Substitutions in an antibody against a bacterial winged helix-turn-helix protein

A glycine at the end of a helix marked this site on the target, a bacterial winged helix-turn-helix domain-containing protein. Glycine has no side chain, so a binder can come right up against its backbone. The binder here was an antibody Fv, the paired variable domains of a heavy chain and a light chain. All structures and outcomes below were computed, and none was tested by experiment.

Target sequence: MLTVKIGENAGLVWNALQGGALSTKALKKATKLKEADLNLALGWLAREDKIGFEVTDAETLVSLK

Starting antibody: VH: EVQLVQSGAEVKKPGASVKVSCKASGYIPTSQPTHWVRQAPGQGLEWIGYINAGIGTTTYARKFQGRVTMTADTSTSTVYMELSSLRSEDTAVYYCARPSVRIPLALAYWGQGTLVTVSS VL: DVQVTQSPSSLSASVGDRVTITCRSSQSVRDLKGINQLSWYLHKPGKAPQLLIYEASNRLSGVPDRFSGSGSGTDFTLTISSLQPEDFATYYCQQGRIVPLTFGQGTKVEIK

Modelled complex:
């Protein structure tokens, strides 16, 4: 159900980050996820301690830990 | 040891498309992306993008967004890069490259390169 | 995007010379683990680029010890302690922290 979908979307996000840090805008493009789905996937990965964030005035960067 | 073998040289007219293949020997890098990098004559190395062959997620440099498509055929351990709407400025040697498992953000393995010439 | 600038663009040197090439990024390439994601490549005409140094200072297996890398954050150096005939090539630095991956413009090392 929703948990399965979030886990699958988290897999897409994790896969997209294998080549370096991406902004949340770039992640949305790379994964083709709607913003809400992307945010849930990011929350899943963050809870698993798989990603970190760097917030600047212009953007939020996401990278693998 | 990983070897990347690319398809042969291509000559194209402006406006055409080119599709370059990159076959990995030994195993399929499903957890590691395959990158594409080019070098135009007299120029430096330019990163085009990467594809992670497992799920097929792709990330392209902004300059190539809309003109480049990367695909994978995991059954043949082959990645493809297609560049459309070719211009003379796209004349370059195109390389596929990938990291090793232990060194994920550097390009340890390179194909031999594919010369693409765009001329009228 | 992270700009990466090399200096010099070219240099002439003799066999046995000590060669130093610098690389500066427009922002830090140090990742969340504290690792400087800066690599150095050697590139000769007609051949694929060859990775020499990864993570700023680590030599790839099989790379001669005359090649060394140093630096952190935004400022990095590749040193060739005693230049050999096979070292005449173009050298590139590359940042790997933030997509898009970016290369320096290259430093051509020519025989004097």
């Amino acid at each position: 159900m929703l948990t399965v979908k979030i886990g699958e979307n988290a897999g897409l996000v994790w896969n997209a980050l294998q080549g370096g840090a991406l902004s949340t805008k770039a992640l949305k493009k790379a994964t083709k996820l709607k913003e809400a789905d992307l945010n849930l996937a990011l929350g899943w990965l963050a809870r698993e301690d798989k990603i970190g964030f760097e917030v600047t005035d212009a953007e939020t960067l996401v990278s693998l830990k | 040891e990983v070897q990347l073998v690319q398809s042969g040289a291509e000559v194209k007219k402006p406006g055409a498309s080119v599709k370059v293949s990159c076959k990995a020997s030994g195993y399929i890098p499903t957890s590691q992306p395959t990158h594409w990098v080019r070098q135009a004559p007299g120029q430096g190395l330019e990163w085009i993008g990467y594809i992670n062959a497992g799920i097929g997620t792709t990330t392209y440099a902004r300059k190539f967004q809309g003109r480049v498509t990367m695909t994978a055929d995991t059954s043949t351990s082959t990645v493809y890069m297609e560049l459309s709407s070719l211009r003379s400025e796209d004349t370059a040697v195109y390389y596929c490259a990938r990291p090793s498992v232990r060194i994920p953000l550097a390009l340890a393995y390179w194909g031999q390169g594919t010369l693409v010439t765009v001329s009228s | 995007d992270v700009q990466v600038t090399q200096s010099p663009s070219s240099l002439s040197a003799s066999v046995g010379d000590r060669v130093t090439i610098t690389c500066r990024s427009s922002q830090s390439v140090r990742d969340l683990k504290g690792i400087n994601q800066l690599s150095w490549y050697l590139h000769k005409p007609g051949k694929a680029p060859q990775l020499l140094i990864y993570e700023a200072s680590n030599r790839l297996s099989g790379v001669p010890d005359r090649f060394s890398g140093s630096g952190s954050g935004t400022d990095f150096t590749l040193t060739i302690s005693s230049l050999q005939p096979e070292d005449f090539a173009t050298y590139y630095c590359q940042q790997g922290r933030i997509v898009p991956l970016t290369f320096g413009q290259g430093t051509k090392v020519e025989i004097k």

Residues are numbered sequentially along each chain, without an antibody numbering scheme. At the start, heavy-chain Y50 and L105 rested on that glycine, target G19. Heavy-chain N52, I55 and T57, in the CDR-H2 loop, gathered around target N15 on the same helix. The light-chain CDR-L3 loop ran along target G20 to L22 and reached target strand residues E54 and L61, while CDR-L1 met target G52 and K65. Each mutant was made from the best design so far, called the parent, and compared with it.

When I98F was put into the light chain, predicted affinity fell. The isoleucine, in CDR-L3, had lain against target L61, whereas the mutant could not be placed on the target with confidence. Phenylalanine is also hydrophobic, but its larger, rigid ring may not have fitted there. The isoleucine stayed.

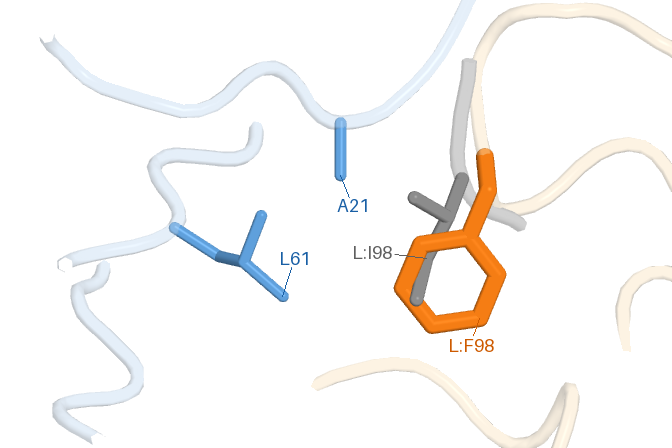
Light-chain I98F is shown near target A21 and L61, with the old side chain in gray, the new one in orange and target residues in blue. These views use one predicted model apiece and draw its polar contacts as dashes; the text goes by what most predictions agree on, which may be fewer bonds.

Against the parent, light-chain R97V was predicted to be a poorer binder. The arginine had formed a salt bridge with target E54, and its backbone had hydrogen-bonded to that of target A21. The mutant gave no reliable bound structure. Valine is short and uncharged, so losing the salt bridge was a plausible cause. The arginine was kept.

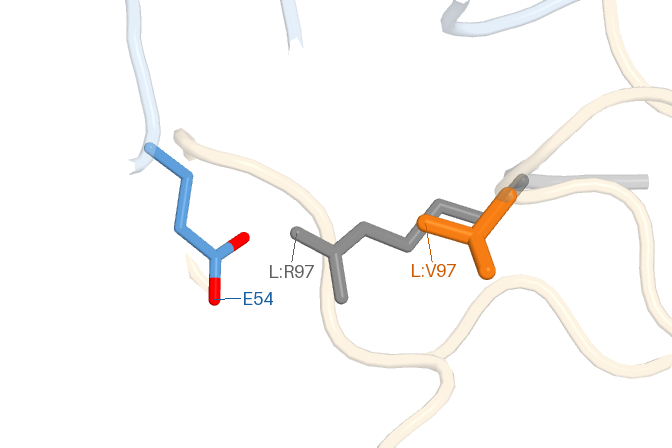
Light-chain R97V is shown with target E54.

Consider heavy-chain T58V together with light-chain L32K. The pair hurt predicted binding and was dropped. The threonine had only grazed target A30, while the leucine, in CDR-L1, had sat against target G52. How the mutant would bind was uncertain. A lysine near target K65 might have been repelled, but the two substitutions could not be judged separately.

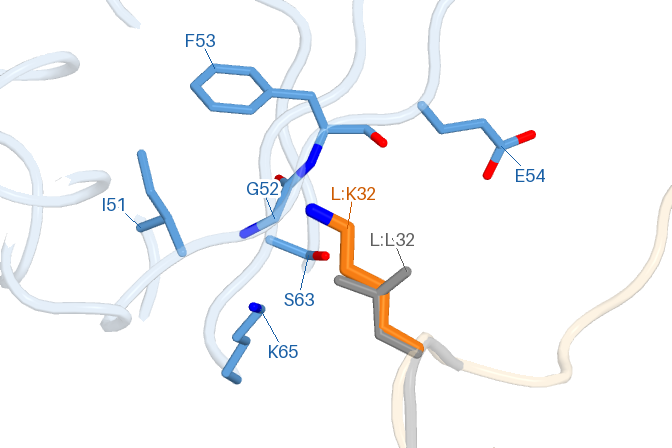
Light-chain L32K is overlaid on the parent's pose, near target G52, E54, S63 and K65.

With L32F in the light chain, modelled affinity dropped. Leucine had covered target G52, and with phenylalanine no dependable binding arrangement emerged. Both side chains are nonpolar, which suggested that shape mattered here as well as hydrophobicity. The parent stood.

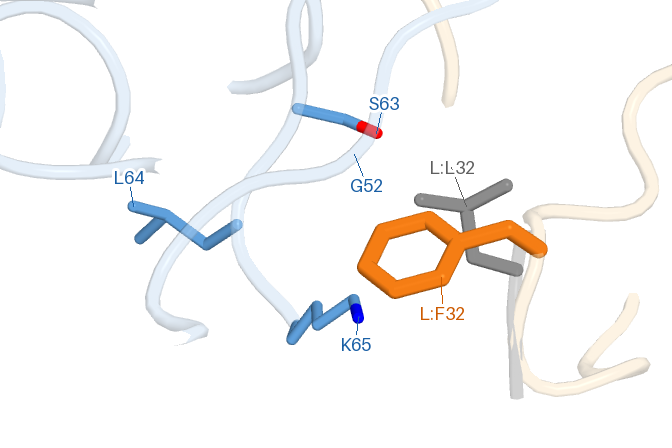
Light-chain L32F is shown with target G52, S63, L64 and K65.

Compared with the parent, heavy-chain P33Q was predicted to bind about equally well. The proline, in CDR-H1, had brushed target Q18 and G19, and the longer glutamine settled against Q18. Elsewhere, light-chain L32 gained contact with target S63, while heavy-chain T57 lost its hydrogen bond to target N15. Gains and losses may have cancelled, and the substitution was not carried forward.

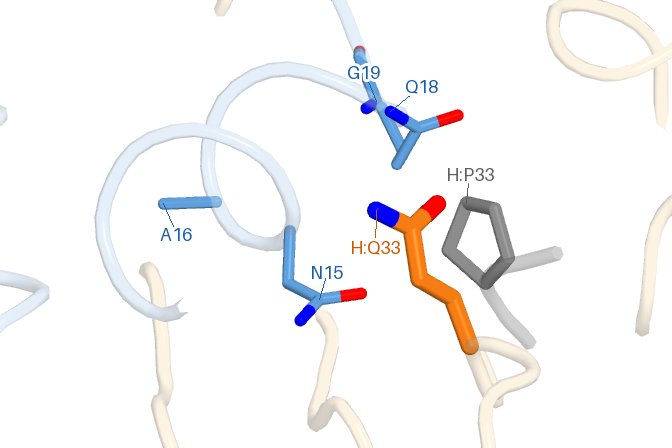
Heavy-chain P33Q is shown with target N15, A16, Q18 and G19.

Now take light-chain L32S. It weakened predicted binding and was set aside. The mutant's position on the target was too uncertain for contacts to be read. Small, polar serine probably could not replace the nonpolar surface that leucine had laid over target G52.

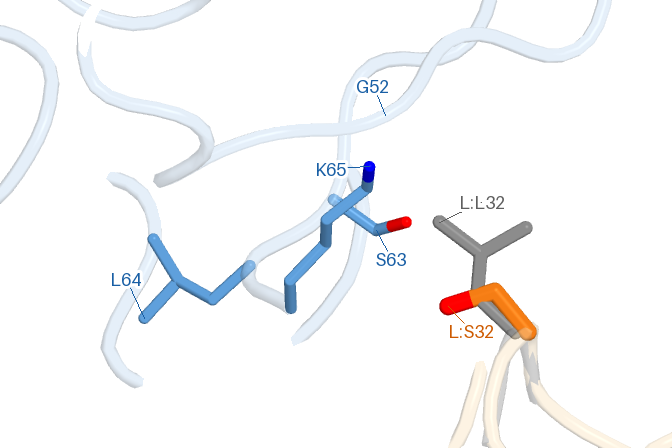
Light-chain L32S is overlaid on the parent's pose, beside target G52, S63, L64 and K65.

When T57I went into the heavy chain, predicted affinity rose. The threonine had touched target N15 and hydrogen-bonded to it. Isoleucine gave that up and lay instead against target L12, A16 and A30, all nonpolar helix residues. A surface hydrogen bond often earns little because water can make it too, so covering this hydrophobic patch was probably the better trade. This mutant became the parent.

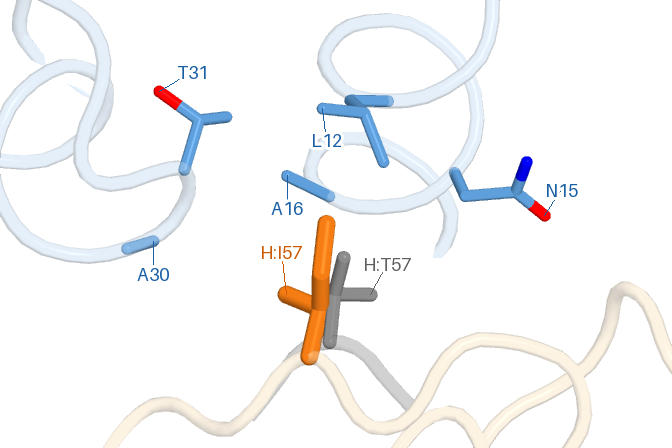
Heavy-chain T57I is shown with target L12, N15, A16, A30 and T31.

Against that parent, heavy-chain I55Y with light-chain L101W was predicted to make a better binder. The tyrosine kept the isoleucine's contacts with target L12 and N15 and extended along the helix to G11. In CDR-L3, the leucine had scarcely reached target G19, whereas tryptophan pressed against it and hydrogen-bonded to its backbone. Tryptophan can suit an exposed glycine because it offers both a broad face and a ring NH. The backbone of heavy-chain T30 also gained a hydrogen bond to target N15. Either substitution or both could have been responsible, and both were carried forward.

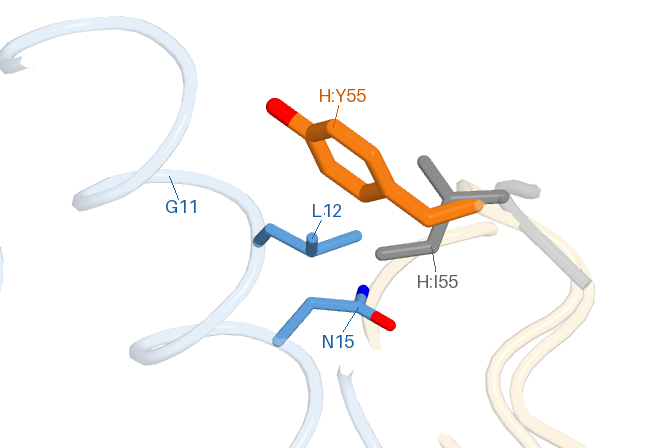
Heavy-chain I55Y is shown with target G11, L12 and N15.

Let's turn to heavy-chain Y55N with light-chain V99S. Together they hurt predicted binding badly and were discarded. The asparagine still met target L12 and N15 but no longer G11, and the bond from heavy-chain T30 to target N15 disappeared. The serine preserved the valine's backbone hydrogen bond with target A21 and its contact with L22, but lost G20. Both new side chains offered less nonpolar surface, so poorer packing was a likely cause, though the share of each was unknown.

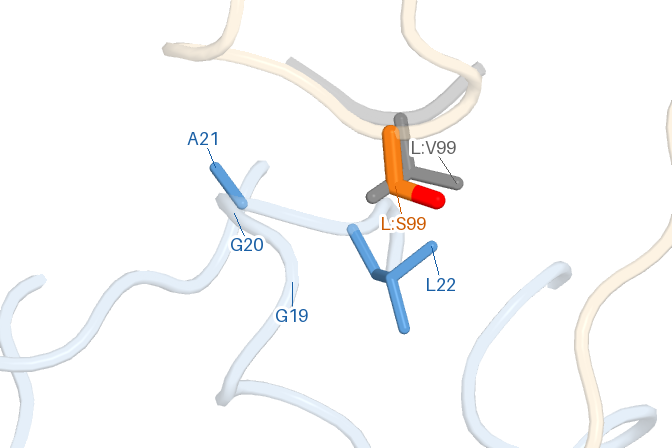
Light-chain V99S is shown with target G19, G20, A21 and L22.

When heavy-chain Y50K and light-chain L32W were introduced together, computed affinity fell sharply. The tyrosine had rested on target G19 and hydrogen-bonded to the backbone of target A16, and the leucine had met target G52. No trustworthy complex was obtained for the mutant. Replacing a ring with a charge may have hurt at the helix, and tryptophan may have crowded the strand, but neither effect was isolated. Neither substitution was kept.

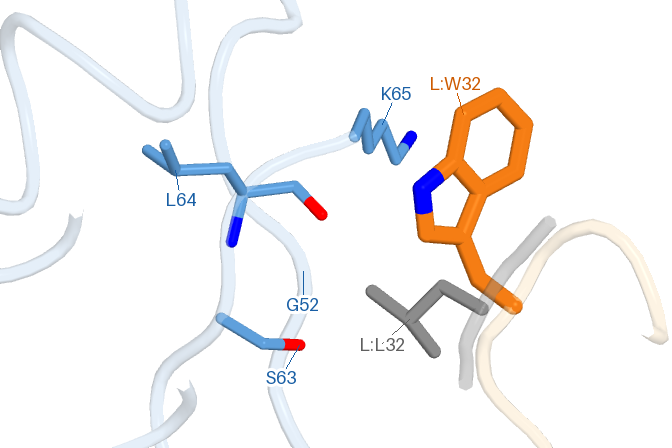
Light-chain L32W is overlaid on the parent's pose, with target G52, S63, L64 and K65.

Relative to the parent, heavy-chain N52F was predicted to bind better. The asparagine had touched target N15 and hydrogen-bonded to both its side chain and its backbone. Phenylalanine could not make those bonds, but it spread across target N15 and Q18. Its neighbours adjusted: heavy-chain Y55 gained a hydrogen bond to target N15 and left G11, while heavy-chain T30 lost its bond to N15. Light-chain L32 also picked up target S63. Polar side chains have surfaces to pack against too, and the ring may have used these while the tyrosine took over the hydrogen bonding. This mutant became the parent.

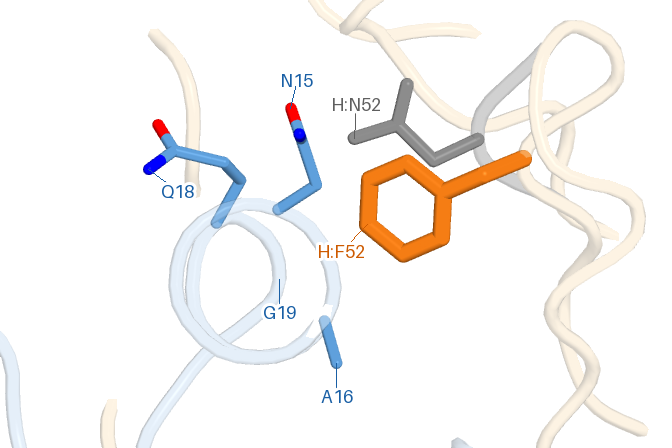
Heavy-chain N52F is shown with target N15, A16, Q18 and G19.

Consider heavy-chain Y50F. It greatly weakened predicted binding, so the tyrosine stayed. Only a hydroxyl was removed, and both rings lay on target G19. The tyrosine's earlier hydrogen bond to target A16 was not seen in this parent, so its loss could not simply be blamed. Heavy-chain Y55 did lose its bond to target N15, hinting that the hydroxyl helped position the loop, but the contacts did not explain so large an effect.

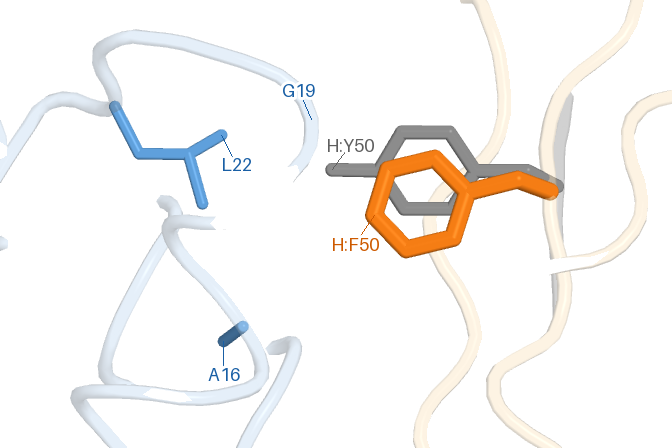
Heavy-chain Y50F is shown with target A16, G19 and L22.

When L32H was placed in the light chain, predicted affinity fell steeply. Histidine kept the leucine's contacts with target G52 and S63 and even added a hydrogen bond to S63, so the contacts did not account for the result. Burying a polar ring may have cost more than the bond returned. A preference for leucine's shape and nonpolar character would fit all the mutants at this position, and leucine was retained.

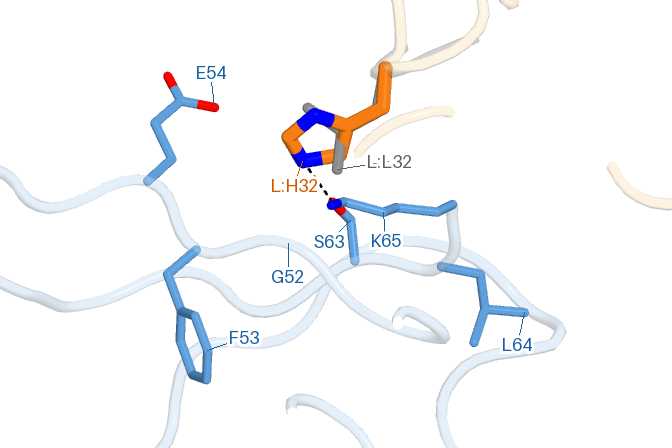
Light-chain L32H is shown with target residues including G52, E54, S63 and K65.

Against the parent, heavy-chain I57L was predicted to leave binding essentially unchanged. Leucine held on to target L12 and A16, lost A30, and met N15 and T31. The patch appeared to accept either branching pattern in an aliphatic side chain of this size. The parent kept its isoleucine.

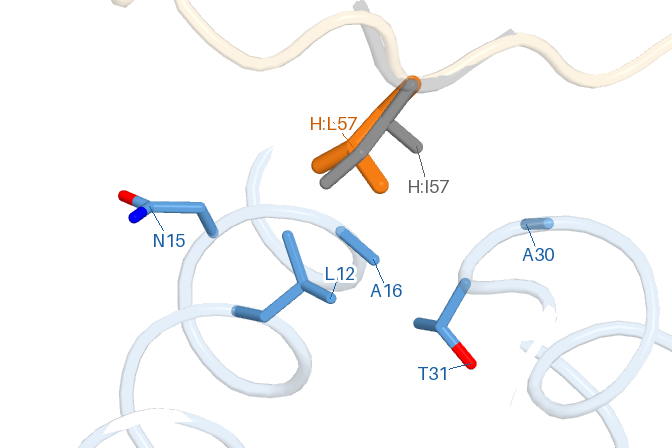
Heavy-chain I57L is shown with target L12, N15, A16, A30 and T31.

Now take heavy-chain S31D with light-chain G96S. The pair reduced predicted binding and was not kept. Heavy-chain S31 had skimmed target N15 and Q18, and the aspartate made no consistent contact. Light-chain position 96 stayed at the fringe of target G19 and G20. Meanwhile, heavy-chain I57 gained contact with target N15, and light-chain R97 gained a hydrogen bond to target S63. These contacts offered no clear reason for the decline, which might have come from the added charge or the loss of glycine's backbone freedom.

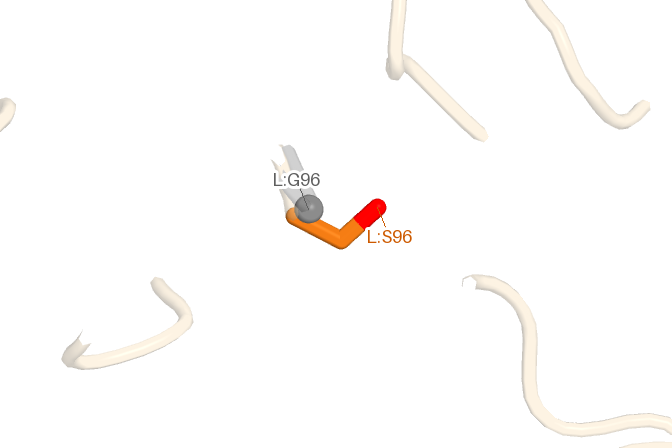
Light-chain G96S is shown with no target residue near enough to be drawn.

With R97G in the light chain, modelled affinity went down. Glycine maintained the backbone hydrogen bond with target A21, but the salt bridge to target E54 was gone. As with valine earlier, this suggested that the long, positively charged side chain made a contribution of its own. The arginine remained.

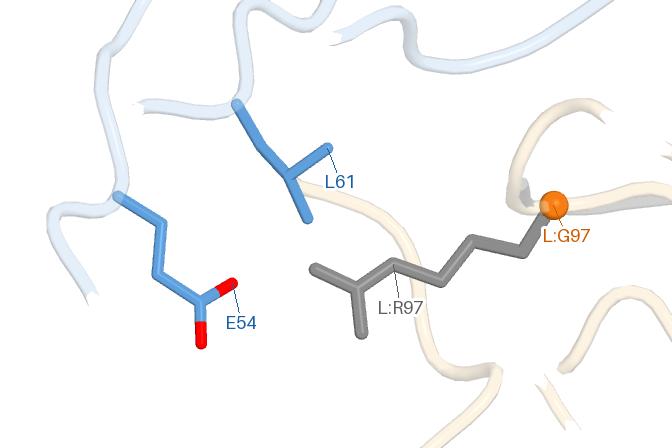
Light-chain R97G is shown with target E54 and L61.

Compared with the parent, heavy-chain F52H was predicted to be a poorer binder. Phenylalanine had covered target N15 and Q18, whereas histidine made only glancing contact with N15. Like the original asparagine, it is smaller and more polar than phenylalanine, which suggested that a broad nonpolar face suited this spot. The parent was retained.

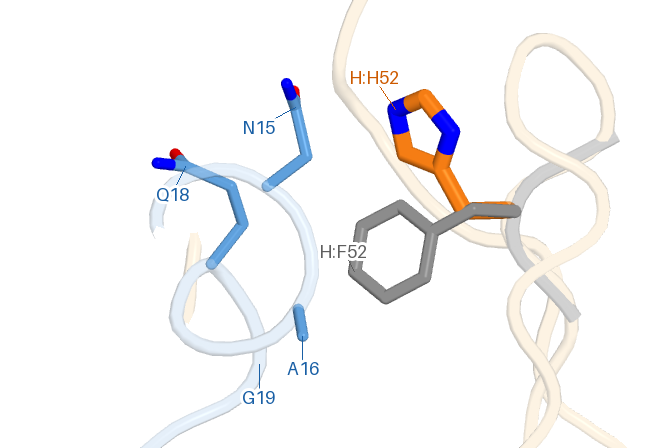
Heavy-chain F52H is shown with target N15, A16, Q18 and G19.

The best design of the series carried heavy-chain N52F, I55Y and T57I with light-chain L101W. It was predicted to bind far better than the starting antibody, and its interface was modelled with confidence.

Final antibody: VH: EVQLVQSGAEVKKPGASVKVSCKASGYIPTSQPTHWVRQAPGQGLEWIGYIFAGYGITTYARKFQGRVTMTADTSTSTVYMELSSLRSEDTAVYYCARPSVRIPLALAYWGQGTLVTVSS VL: DVQVTQSPSSLSASVGDRVTITCRSSQSVRDLKGINQLSWYLHKPGKAPQLLIYEASNRLSGVPDRFSGSGSGTDFTLTISSLQPEDFATYYCQQGRIVPWTFGQGTKVEIK

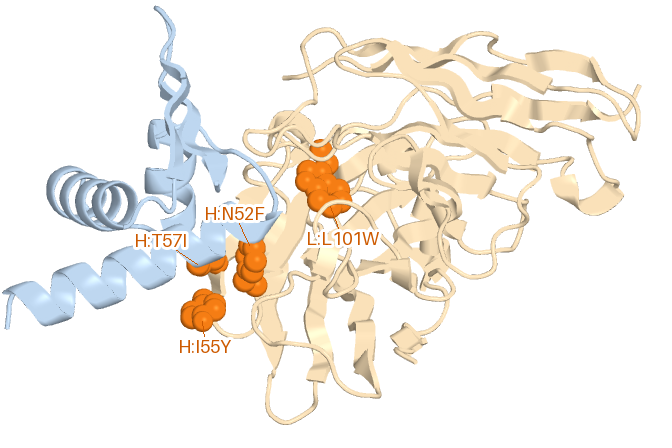
The whole final complex is shown with the target in pale blue, the antibody in pale orange and the side chains that differ from the start as orange spheres.

Along the target's helix, the predictions favored aromatic and aliphatic side chains. In the heavy chain, that meant tyrosine at 50 on target G19, phenylalanine at 52 across target N15 and Q18, and isoleucine or leucine at 57 on target L12 and A16. Heavy-chain Y55 and light-chain W101, which hydrogen-bonded to target N15 and the G19 backbone respectively, were favored as a pair.

Along the target's loop and strands, the predictions favored keeping light-chain L32 on target G52 and S63, light-chain R97 opposite target E54, and light-chain I98 on target L61. Light-chain R97 and V99 also paired their backbones with target A21, although the valine was only changed alongside another substitution. Heavy-chain L105 and light-chain K33 touched the target but were never varied.

The predictions argued against removing the hydroxyl at heavy-chain 50, using a smaller polar residue at heavy-chain 52, giving up the salt bridge at light-chain 97, or putting phenylalanine at light-chain 98. At light-chain 32 they favored leucine over the rings and polar side chains tried, even when the replacement added a hydrogen bond.